Mutating a nanobody against the putative mRNA interferase YoeB

The target is a bacterial protein annotated as the putative mRNA interferase YoeB; the sequence used here may be just one domain of it. The binder is a nanobody (VHH).

Target sequence: MYPIHLSKKAVKDIASLRKENPKYAAKLWDLILDIFKHPFTGIGEPEALKGDLRGWWSRRITQKHRLVYRIKNEVLEIASCYGHYGDK

Starting nanobody: QVQLVESGGGSVQPGGSLRLSCVVSGYTDDILLVGWFRQVPGKGLEWVSGIIRVFDIKYYADSVKGRFTISQDNAKNTVYLQMNSLKPEDTAMYYCAAGRGISFGEESYDYWGKGTQVTVSS

This is the structural model for those sequences.
Amino acid sequence: MYPIHLSKKAVKDIASLRKENPKYAAKLWDLILDIFKHPFTGIGEPEALKGDLRGWWSRRITQKHRLVYRIKNEVLEIASCYGHYGDK
Amino acid sequence: QVQLVESGGGSVQPGGSLRLSCVVSGYTDDILLVGWFRQVPGKGLEWVSGIIRVFDIKYYADSVKGRFTISQDNAKNTVYLQMNSLKPEDTAMYYCAAGRGISFGEESYDYWGKGTQVTVSS
């Protein structure tokens, strides 16, 4: 079981998901539990990210919200979970 | 450094209620889990309830489900345990604990309070 590290953005993003629809935060929790079982496969269409996000992975929360995470030094790091990565 | 201070223990008749408080100082963003454990002298620790802070997800041991309610006030860095319908078997030292894991075993908790005594007797 990995310890979890939430970035400051991820903490704010979780609050935003809960406010928008509590089911989105519940889905995020389901994704986190699935990551502990198999970090790079499973629910939410896991995808290795490229470019500036190399080393990071995504999973789908909804059509517009993605979980961005990585496993590094036996820690599950969550960078963001509101909106889509790469938005400008 | 994370410190936890429990309060609200005391003596109560069977069927009574108590509310425990756990004030957490020195929080870091990676402290996700706050929980309550209890211990009767000469026995091991028993997990009672836990909360995943940022998600506000709450869990209870079967022995207390329906009677105990965990809650939080993040503005006060405080986690509460409302204990209703208390029974003599709820008599124990109650500990607040905090950690970075998401499982409810004692290995997931890095920081522990000193405890507050709850006594339920006639």
């Amino acid at each position: 079981m990995y310890p979890i590290h939430l970035s400051k953005k991820a903490v704010k993003d979780i609050a935003s998901l809960r406010k928008e629809n509590p089911k989105y935060a519940a889905k995020l929790w389901d994704l986190i539990l699935d990551i502990f079982k198999h970090p790079f496969t499973g629910i939410g269409e896991p995808e290795a990210l490229k470019g500036d996000l190399r080393g990071w992975w995504s999973r789908r929360i909804t059509q517009k919200h993605r979980l961005v995470y990585r496993i590094k030094n036996e820690v599950l790091e969550i960078a963001s979970c509101y909106g889509h990565y790469g938005d400008k | 450094q994370v410190q936890l201070v429990e309060s609200g223990g005391g003596s109560v008749q069977p069927g009574g209620s108590l509310r425990l408080s756990c004030v957490v100082s020195g929080y870091t963003d990676d402290i996700l889990l706050v929980g309550w454990f209890r211990q009767v002298p000469g026995k091991g620790l028993e997990w009672v309830s836990g909360i995943i802070r940022v998600f506000d997800i709450k869990y209870y041991a079967d022995s207390v489900k329906g009677r105990f309610t965990i809650s939080q006030d993040n503005a006060k860095n405080t986690v509460y345990l409302q204990m209703n319908s208390l029974k003599p078997e709820d008599t124990a030292m109650y500990y607040c604990a905090a950690g970075r894991g998401i499982s409810f075993g004692e290995e997931s908790y890095d920081y522990w309070g000193k405890g507050t005594q709850v006594t339920v007797s006639s």

The site lies toward the target's N-terminus. It takes in Met1 and Pro3, a short strand from Ile4 to Leu6, Ser7 in the following loop, and helical residues including Val11, Ile14, Arg18, Leu28, Trp29 and Ile32. Both chains are numbered sequentially, so nanobody positions do not follow an antibody numbering scheme.

All the structures and binding changes below are computational predictions, not experimental observations. Each variant is compared with its parent, the best design up to that point.

1. D29E, in CDR1, ranks about level with the starting design. The model cannot place the nanobody reliably on the target with either Asp29 or Glu29, so there are no contacts to compare. The mutation keeps the negative charge and adds only a methylene group. The starting design remains the parent.

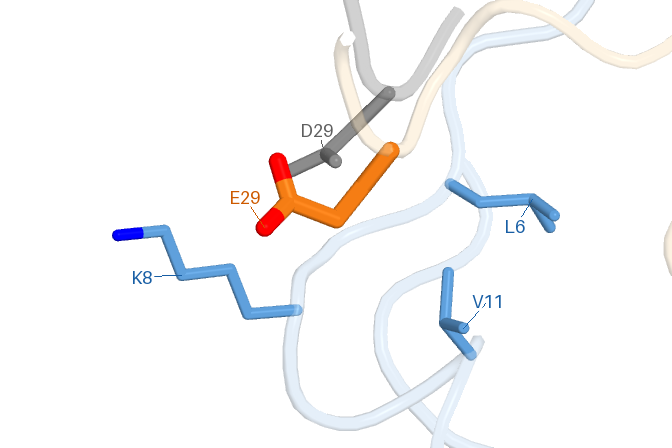
D29E with target Leu6, Lys8 and Val11, showing the old side chain in gray, the new one in orange and target residues in blue. Dashes in these pictures mark polar contacts in a single prediction; the description keeps to bonds found in a majority of the models.

2. With G101L, in CDR3, the modelled interaction gets stronger. The nanobody now adopts a credible pose, in which its Leu101 rests against target His5. Glycine has no side chain and makes a loop flexible, so leucine may help both by supplying a surface to meet the target's strand and by restricting the shapes CDR3 can take. This variant becomes the parent.

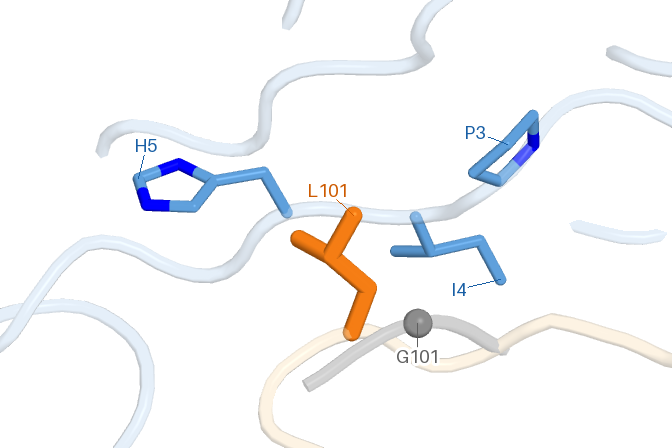
G101L beside target Pro3, Ile4 and His5, with the old binder laid onto the new pose.

3. F55L, in CDR2, is predicted to be very harmful. In the parent, binder Phe55 sits among target Ile14, Leu28, Trp29 and Ile32, a hydrophobic patch on the helices. With Leu55 there is no longer a dependable binding mode. Leucine is also hydrophobic, which suggests that this patch needs the size or flat shape of the ring as well. Phe55 stays.

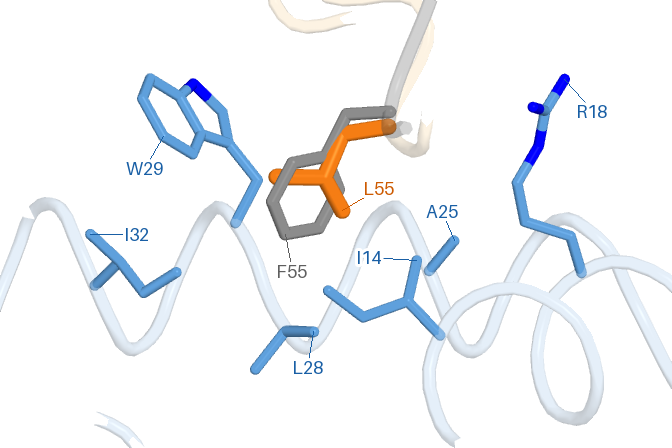
F55L with target Ile14, Arg18, Ala25, Leu28, Trp29 and Ile32.

4. L101T+S103F, both in CDR3, ranks lower than the parent and is dropped. Binder Leu101 lies against target His5, whereas Thr101 only grazes target Ile4. At binder position 103, phenylalanine meets the same target Pro3 that serine already reaches, so the added bulk finds no new partner. Lost packing from the shorter, more polar threonine is a plausible cause, but the two effects cannot be separated.

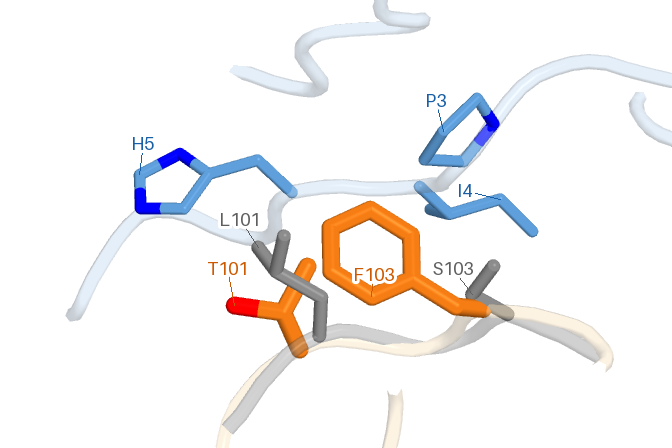
L101T+S103F next to target Pro3, Ile4 and His5.

5. F55E+I102A is expected to reduce affinity sharply. The parent's Phe55 occupies the helical patch, while its Ile102 in CDR3 lies against target Ile4 and forms a backbone-to-backbone hydrogen bond with it. The variant cannot be placed with confidence and is discarded. Burying a carboxylate among nonpolar groups is generally costly, and alanine removes most of isoleucine's packing surface, so either mutation could be responsible.

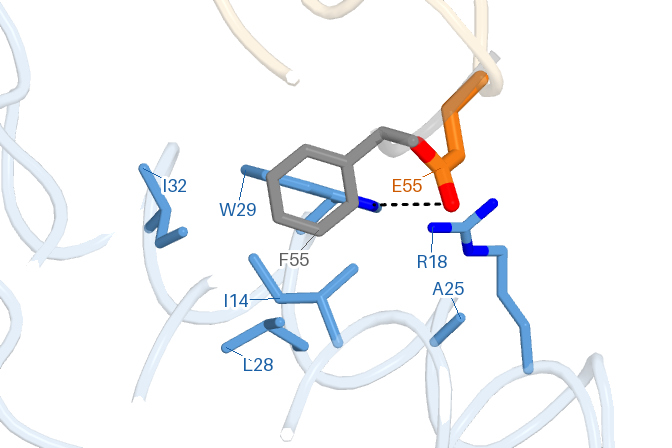
F55E among target Ile14, Arg18, Ala25, Leu28, Trp29 and Ile32.

6. F104K, in CDR3, makes the modelled interaction weaker. Binder Phe104 touches target Met1, but Lys104 finds no lasting partner. A new contact between binder Leu101 and target Pro3 does not make up the difference. Aromatic rings pair well with methionine, and a flexible, charged lysine probably prefers solvent. The parent keeps Phe104.

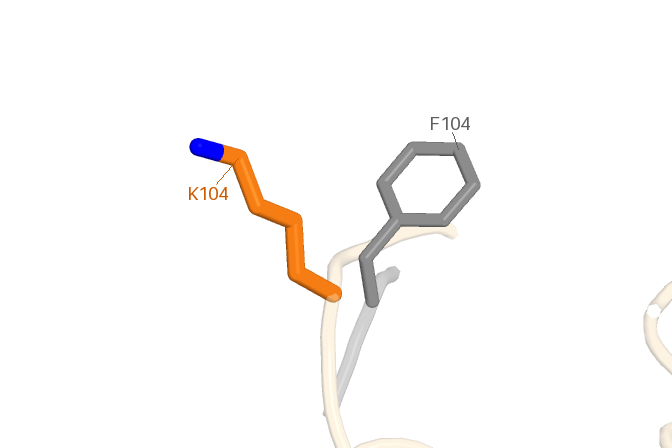
F104K with the old binder laid onto the new pose and no target residue near enough to draw.

7. I57F+S103R is predicted to be harmful and is not kept. In the parent, Ile57 in CDR2 contacts target Trp29 and Ser103 contacts target Pro3; the variant has no well-defined pose. Both replacements are larger, and arginine also adds a charge, so crowding is possible. Without a reliable structure, neither can be singled out.

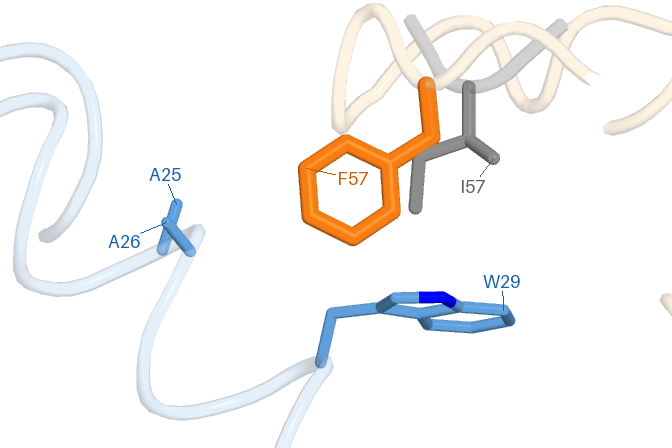
I57F near target Ala25, Ala26 and Trp29.

8. L32R, in CDR1, is expected to enhance affinity. Binder Leu32 touches only target Leu6. Arg32 keeps that contact, extends to target Val11 and donates a hydrogen bond to the Leu6 backbone. Binder Leu101 also picks up target Pro3. Arginine seems to suit this spot because its long aliphatic stem can lie along nonpolar side chains while its tip satisfies a backbone carbonyl. The new parent carries G101L+L32R.

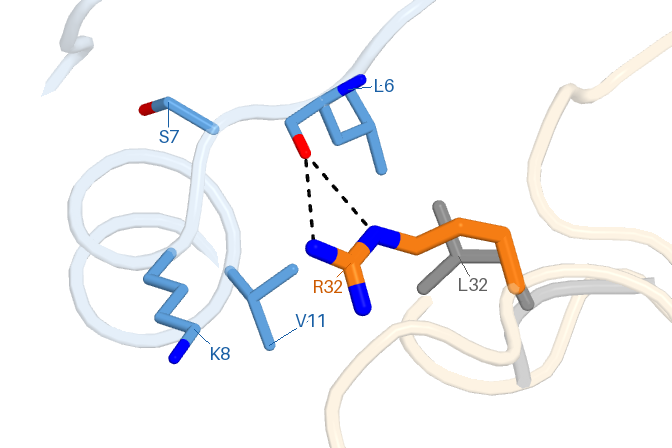
L32R with target Leu6, Ser7, Lys8 and Val11.

9. V54A+I102L ranks far below the parent and is rejected. Binder Val54 in CDR2 normally nestles against target Val11 and Ile14, with its backbone hydrogen-bonded to target Arg18. Binder Ile102 holds its backbone bond to target Ile4 and touches both Ile4 and Leu6. After the mutations, the model finds no convincing arrangement. Alanine may leave a gap at the helix, and leucine's different branching may fit the strand poorly, but their shares are unknown.

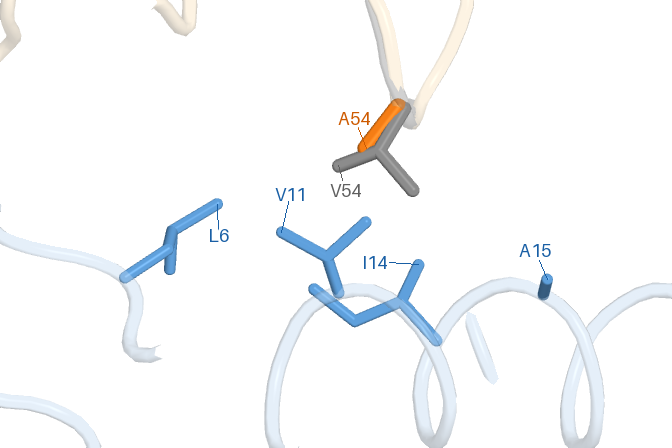
V54A with target Leu6, Val11, Ile14 and Ala15, the variant laid onto the earlier design's pose.

10. With R32F+I57Y, the modelled interaction gets much weaker. Binder Phe32 still covers target Leu6 and Val11, but its ring cannot make arginine's hydrogen bond. Binder Tyr57 meets target Trp29 as isoleucine does, and binder Val54 loses touch with target Val11. The missing bond probably contributes, although these modest contact changes do not fully explain so large a drop, and tyrosine may share the blame. Neither mutation is kept.

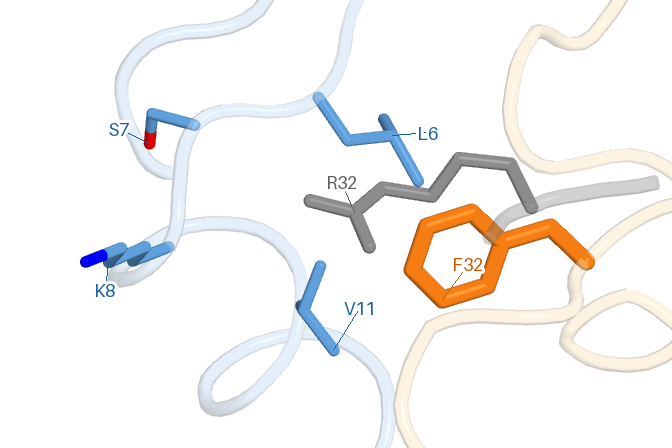
R32F beside target Leu6, Ser7, Lys8 and Val11.

11. E106R, in CDR3, is predicted to be harmless, with no clear benefit. Neither Glu106 nor Arg106 engages the target consistently, which probably explains why even a charge reversal makes so little difference. The parent retains Glu106.

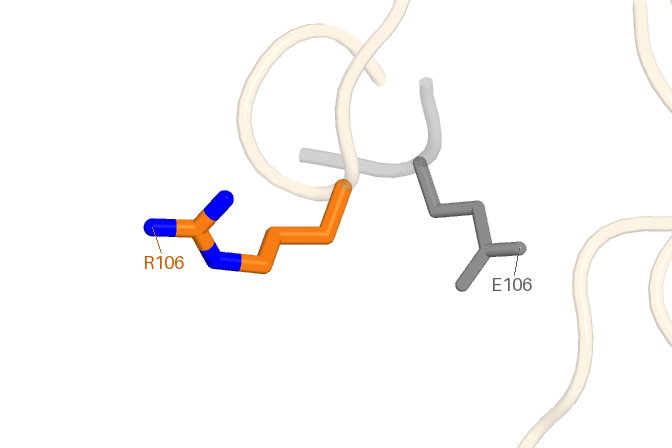
E106R, with no target residue close enough to be shown.

12. F55L, now in the parent containing Arg32, ranks far lower. Here binder Phe55 contacts target Ile14, Leu28 and Trp29, and leucine again leaves the nanobody without a reliable placement. The extra hydrogen bond from CDR1 apparently cannot compensate for losing the ring, so Phe55 stays.

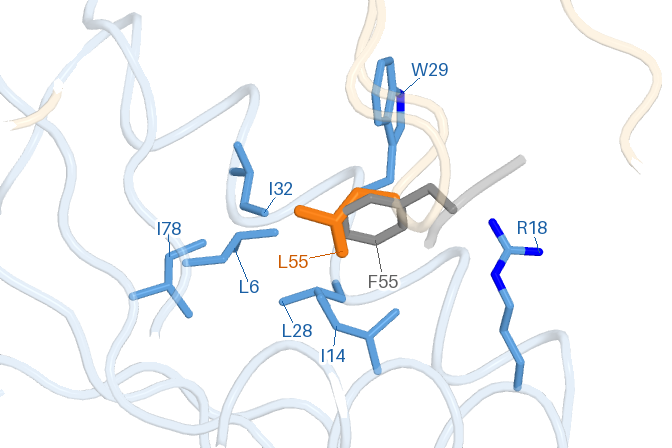
F55L surrounded by target residues including Ile14, Leu28, Trp29 and Ile32.

13. R32Q+L101I is expected to reduce affinity. The shorter Gln32 only brushes target Leu6, losing the hydrogen bond and the contact with target Val11. CDR3 also shifts. Binder Ile101 gives up leucine's contacts with target Pro3 and His5, lies against Ile4 and Trp29, and takes over the backbone bond to Ile4 from binder Ile102. Ile102 moves from target Ile4 and Leu6 to Pro3, while binder Asp30 gains a hydrogen bond to target His5. The loop appears to slip by one residue along the strand, but whether the slip or the loss of arginine costs more is unresolved. The parent is unchanged.

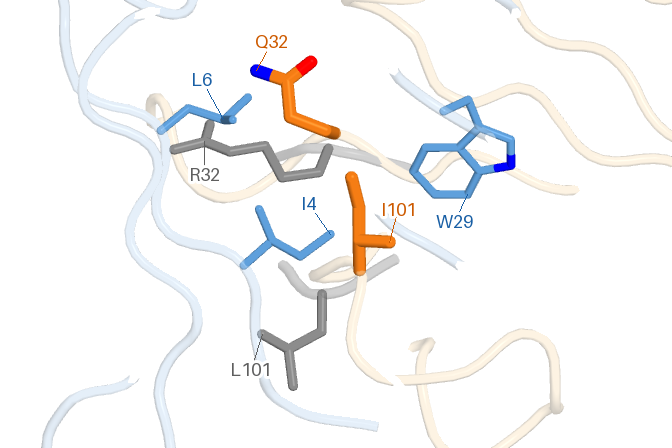
R32Q+L101I with target Ile4, Leu6 and Trp29, the old binder laid onto the new pose.

14. I57P+R100K is predicted to be severely harmful. The parent's Ile57 leans on target Trp29, its Arg100 in CDR3 has no persistent target partner, and the variant yields no trustworthy pose. Proline is the likelier culprit on chemical grounds, since it constrains the backbone and removes an amide hydrogen, whereas lysine preserves the charge. Neither is tested alone, and both are dropped.

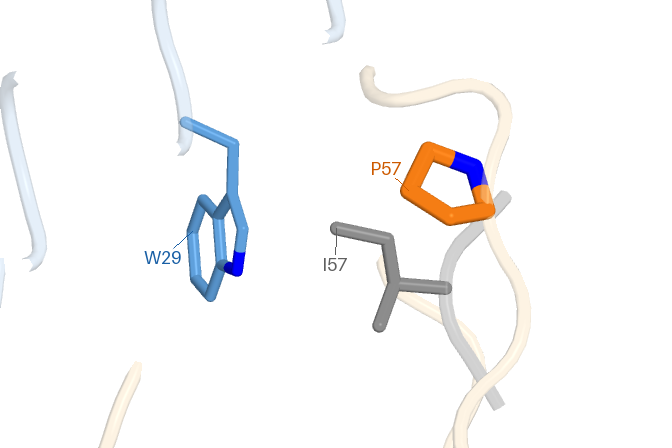
I57P next to target Trp29.

15. E107R+S108Y, both in CDR3, ranks higher than the parent. Neither Glu107 nor Ser108 makes a stable contact with the target. Arg107 makes none either, but Tyr108 settles against target Pro3. Aromatic rings often pack favorably on proline, making this a reasonable explanation, though the charge reversal could also act at longer range or through loop shape. Both mutations pass into the new parent.

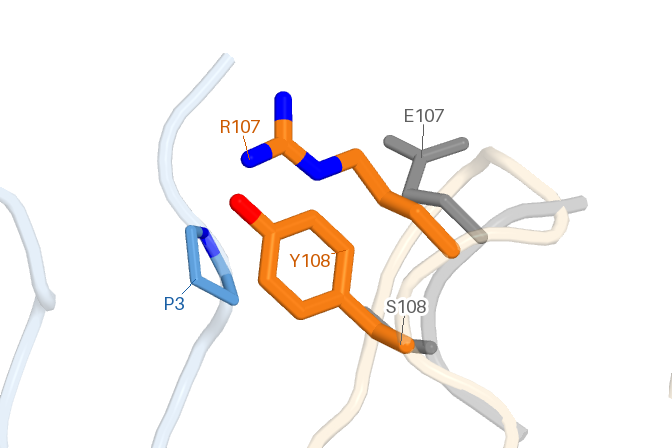
E107R+S108Y with target Pro3.

16. R32L restores the starting residue, and the modelled interaction gets weaker. Binder Leu32 still touches target Leu6 but loses the backbone hydrogen bond, and both it and binder Val54 lose contact with target Val11. This mirrors variant 8 and supports the idea that the position benefits from reach combined with a hydrogen-bond donor. Arg32 is retained.

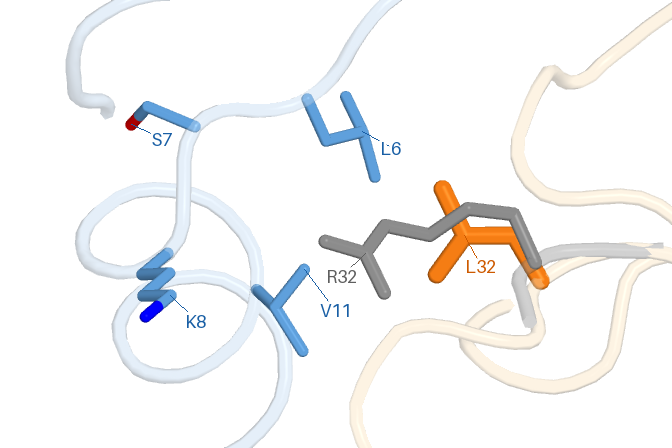
R32L with target Leu6, Ser7, Lys8 and Val11.

17. V54T is expected to reduce affinity greatly. The parent's Val54 fits against target Val11 and Ile14, with its backbone bonded to target Arg18, while the Thr54 variant has no clear binding mode. Threonine is nearly the same shape as valine but replaces a methyl with a hydroxyl, so the likely problem is a polar group on a nonpolar surface. Val54 stays.

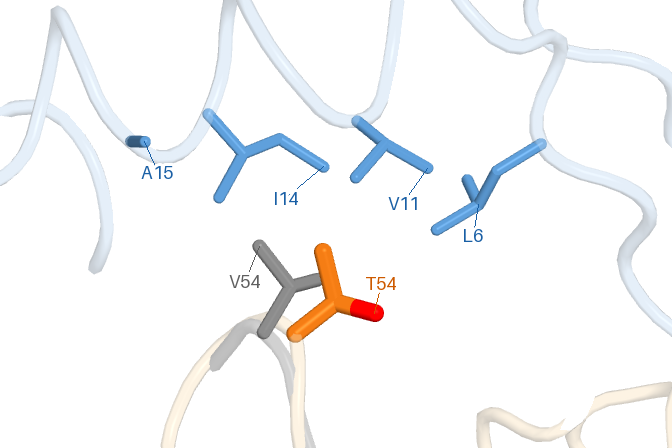
V54T beside target Leu6, Val11, Ile14 and Ala15.

The best design overall is variant 15, which carries L32R+G101L+E107R+S108Y. It ranks far higher than the starting nanobody, although confidence in its predicted interface is only moderate.

Final nanobody: QVQLVESGGGSVQPGGSLRLSCVVSGYTDDIRLVGWFRQVPGKGLEWVSGIIRVFDIKYYADSVKGRFTISQDNAKNTVYLQMNSLKPEDTAMYYCAAGRLISFGERYYDYWGKGTQVTVSS

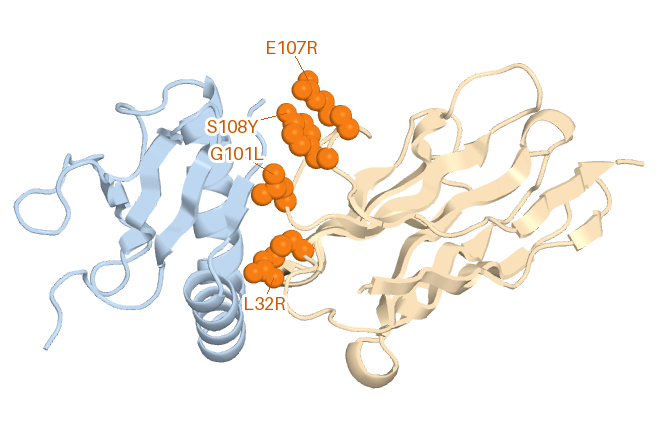
The whole final complex, with the target in pale blue, the binder in pale orange and side chains that differ from the start as orange spheres.

So what does this target want from a binder? On the helices, the predictions favor a closely fitted hydrophobic CDR2. That means aromatic Phe55 against target Ile14, Leu28 and Trp29, and nonpolar Val54 against target Val11 and Ile14. Binder Ile52 and Ile57 also contact Trp29, though neither is tested alone. In CDR1, the favored residue at position 32 is arginine, which spans target Leu6 and Val11 and bonds to the Leu6 backbone.

Along the target's N-terminal stretch, the predictions favor a CDR3 that combines backbone pairing with nonpolar packing. Binder Leu101 covers target Pro3 and His5, while binder Ile102 bonds to the backbone of target Ile4 and contacts Ile4 and Leu6. Binder Phe104 reaches target Met1 and Trp29, and binder Tyr108 meets target Pro3, though its predicted benefit is seen only together with Arg107.

The clearest things to avoid, according to the model, are trading the ring at binder position 55 for leucine, adding polarity at 54, putting lysine at 104, and giving up the long hydrogen-bond donor at 32. Replacements at 57, 102 and 103, and of Leu101, also rank lower, but only in double mutants, so the evidence there is less direct. Even conservative-looking swaps at the helical patch carry a large predicted cost.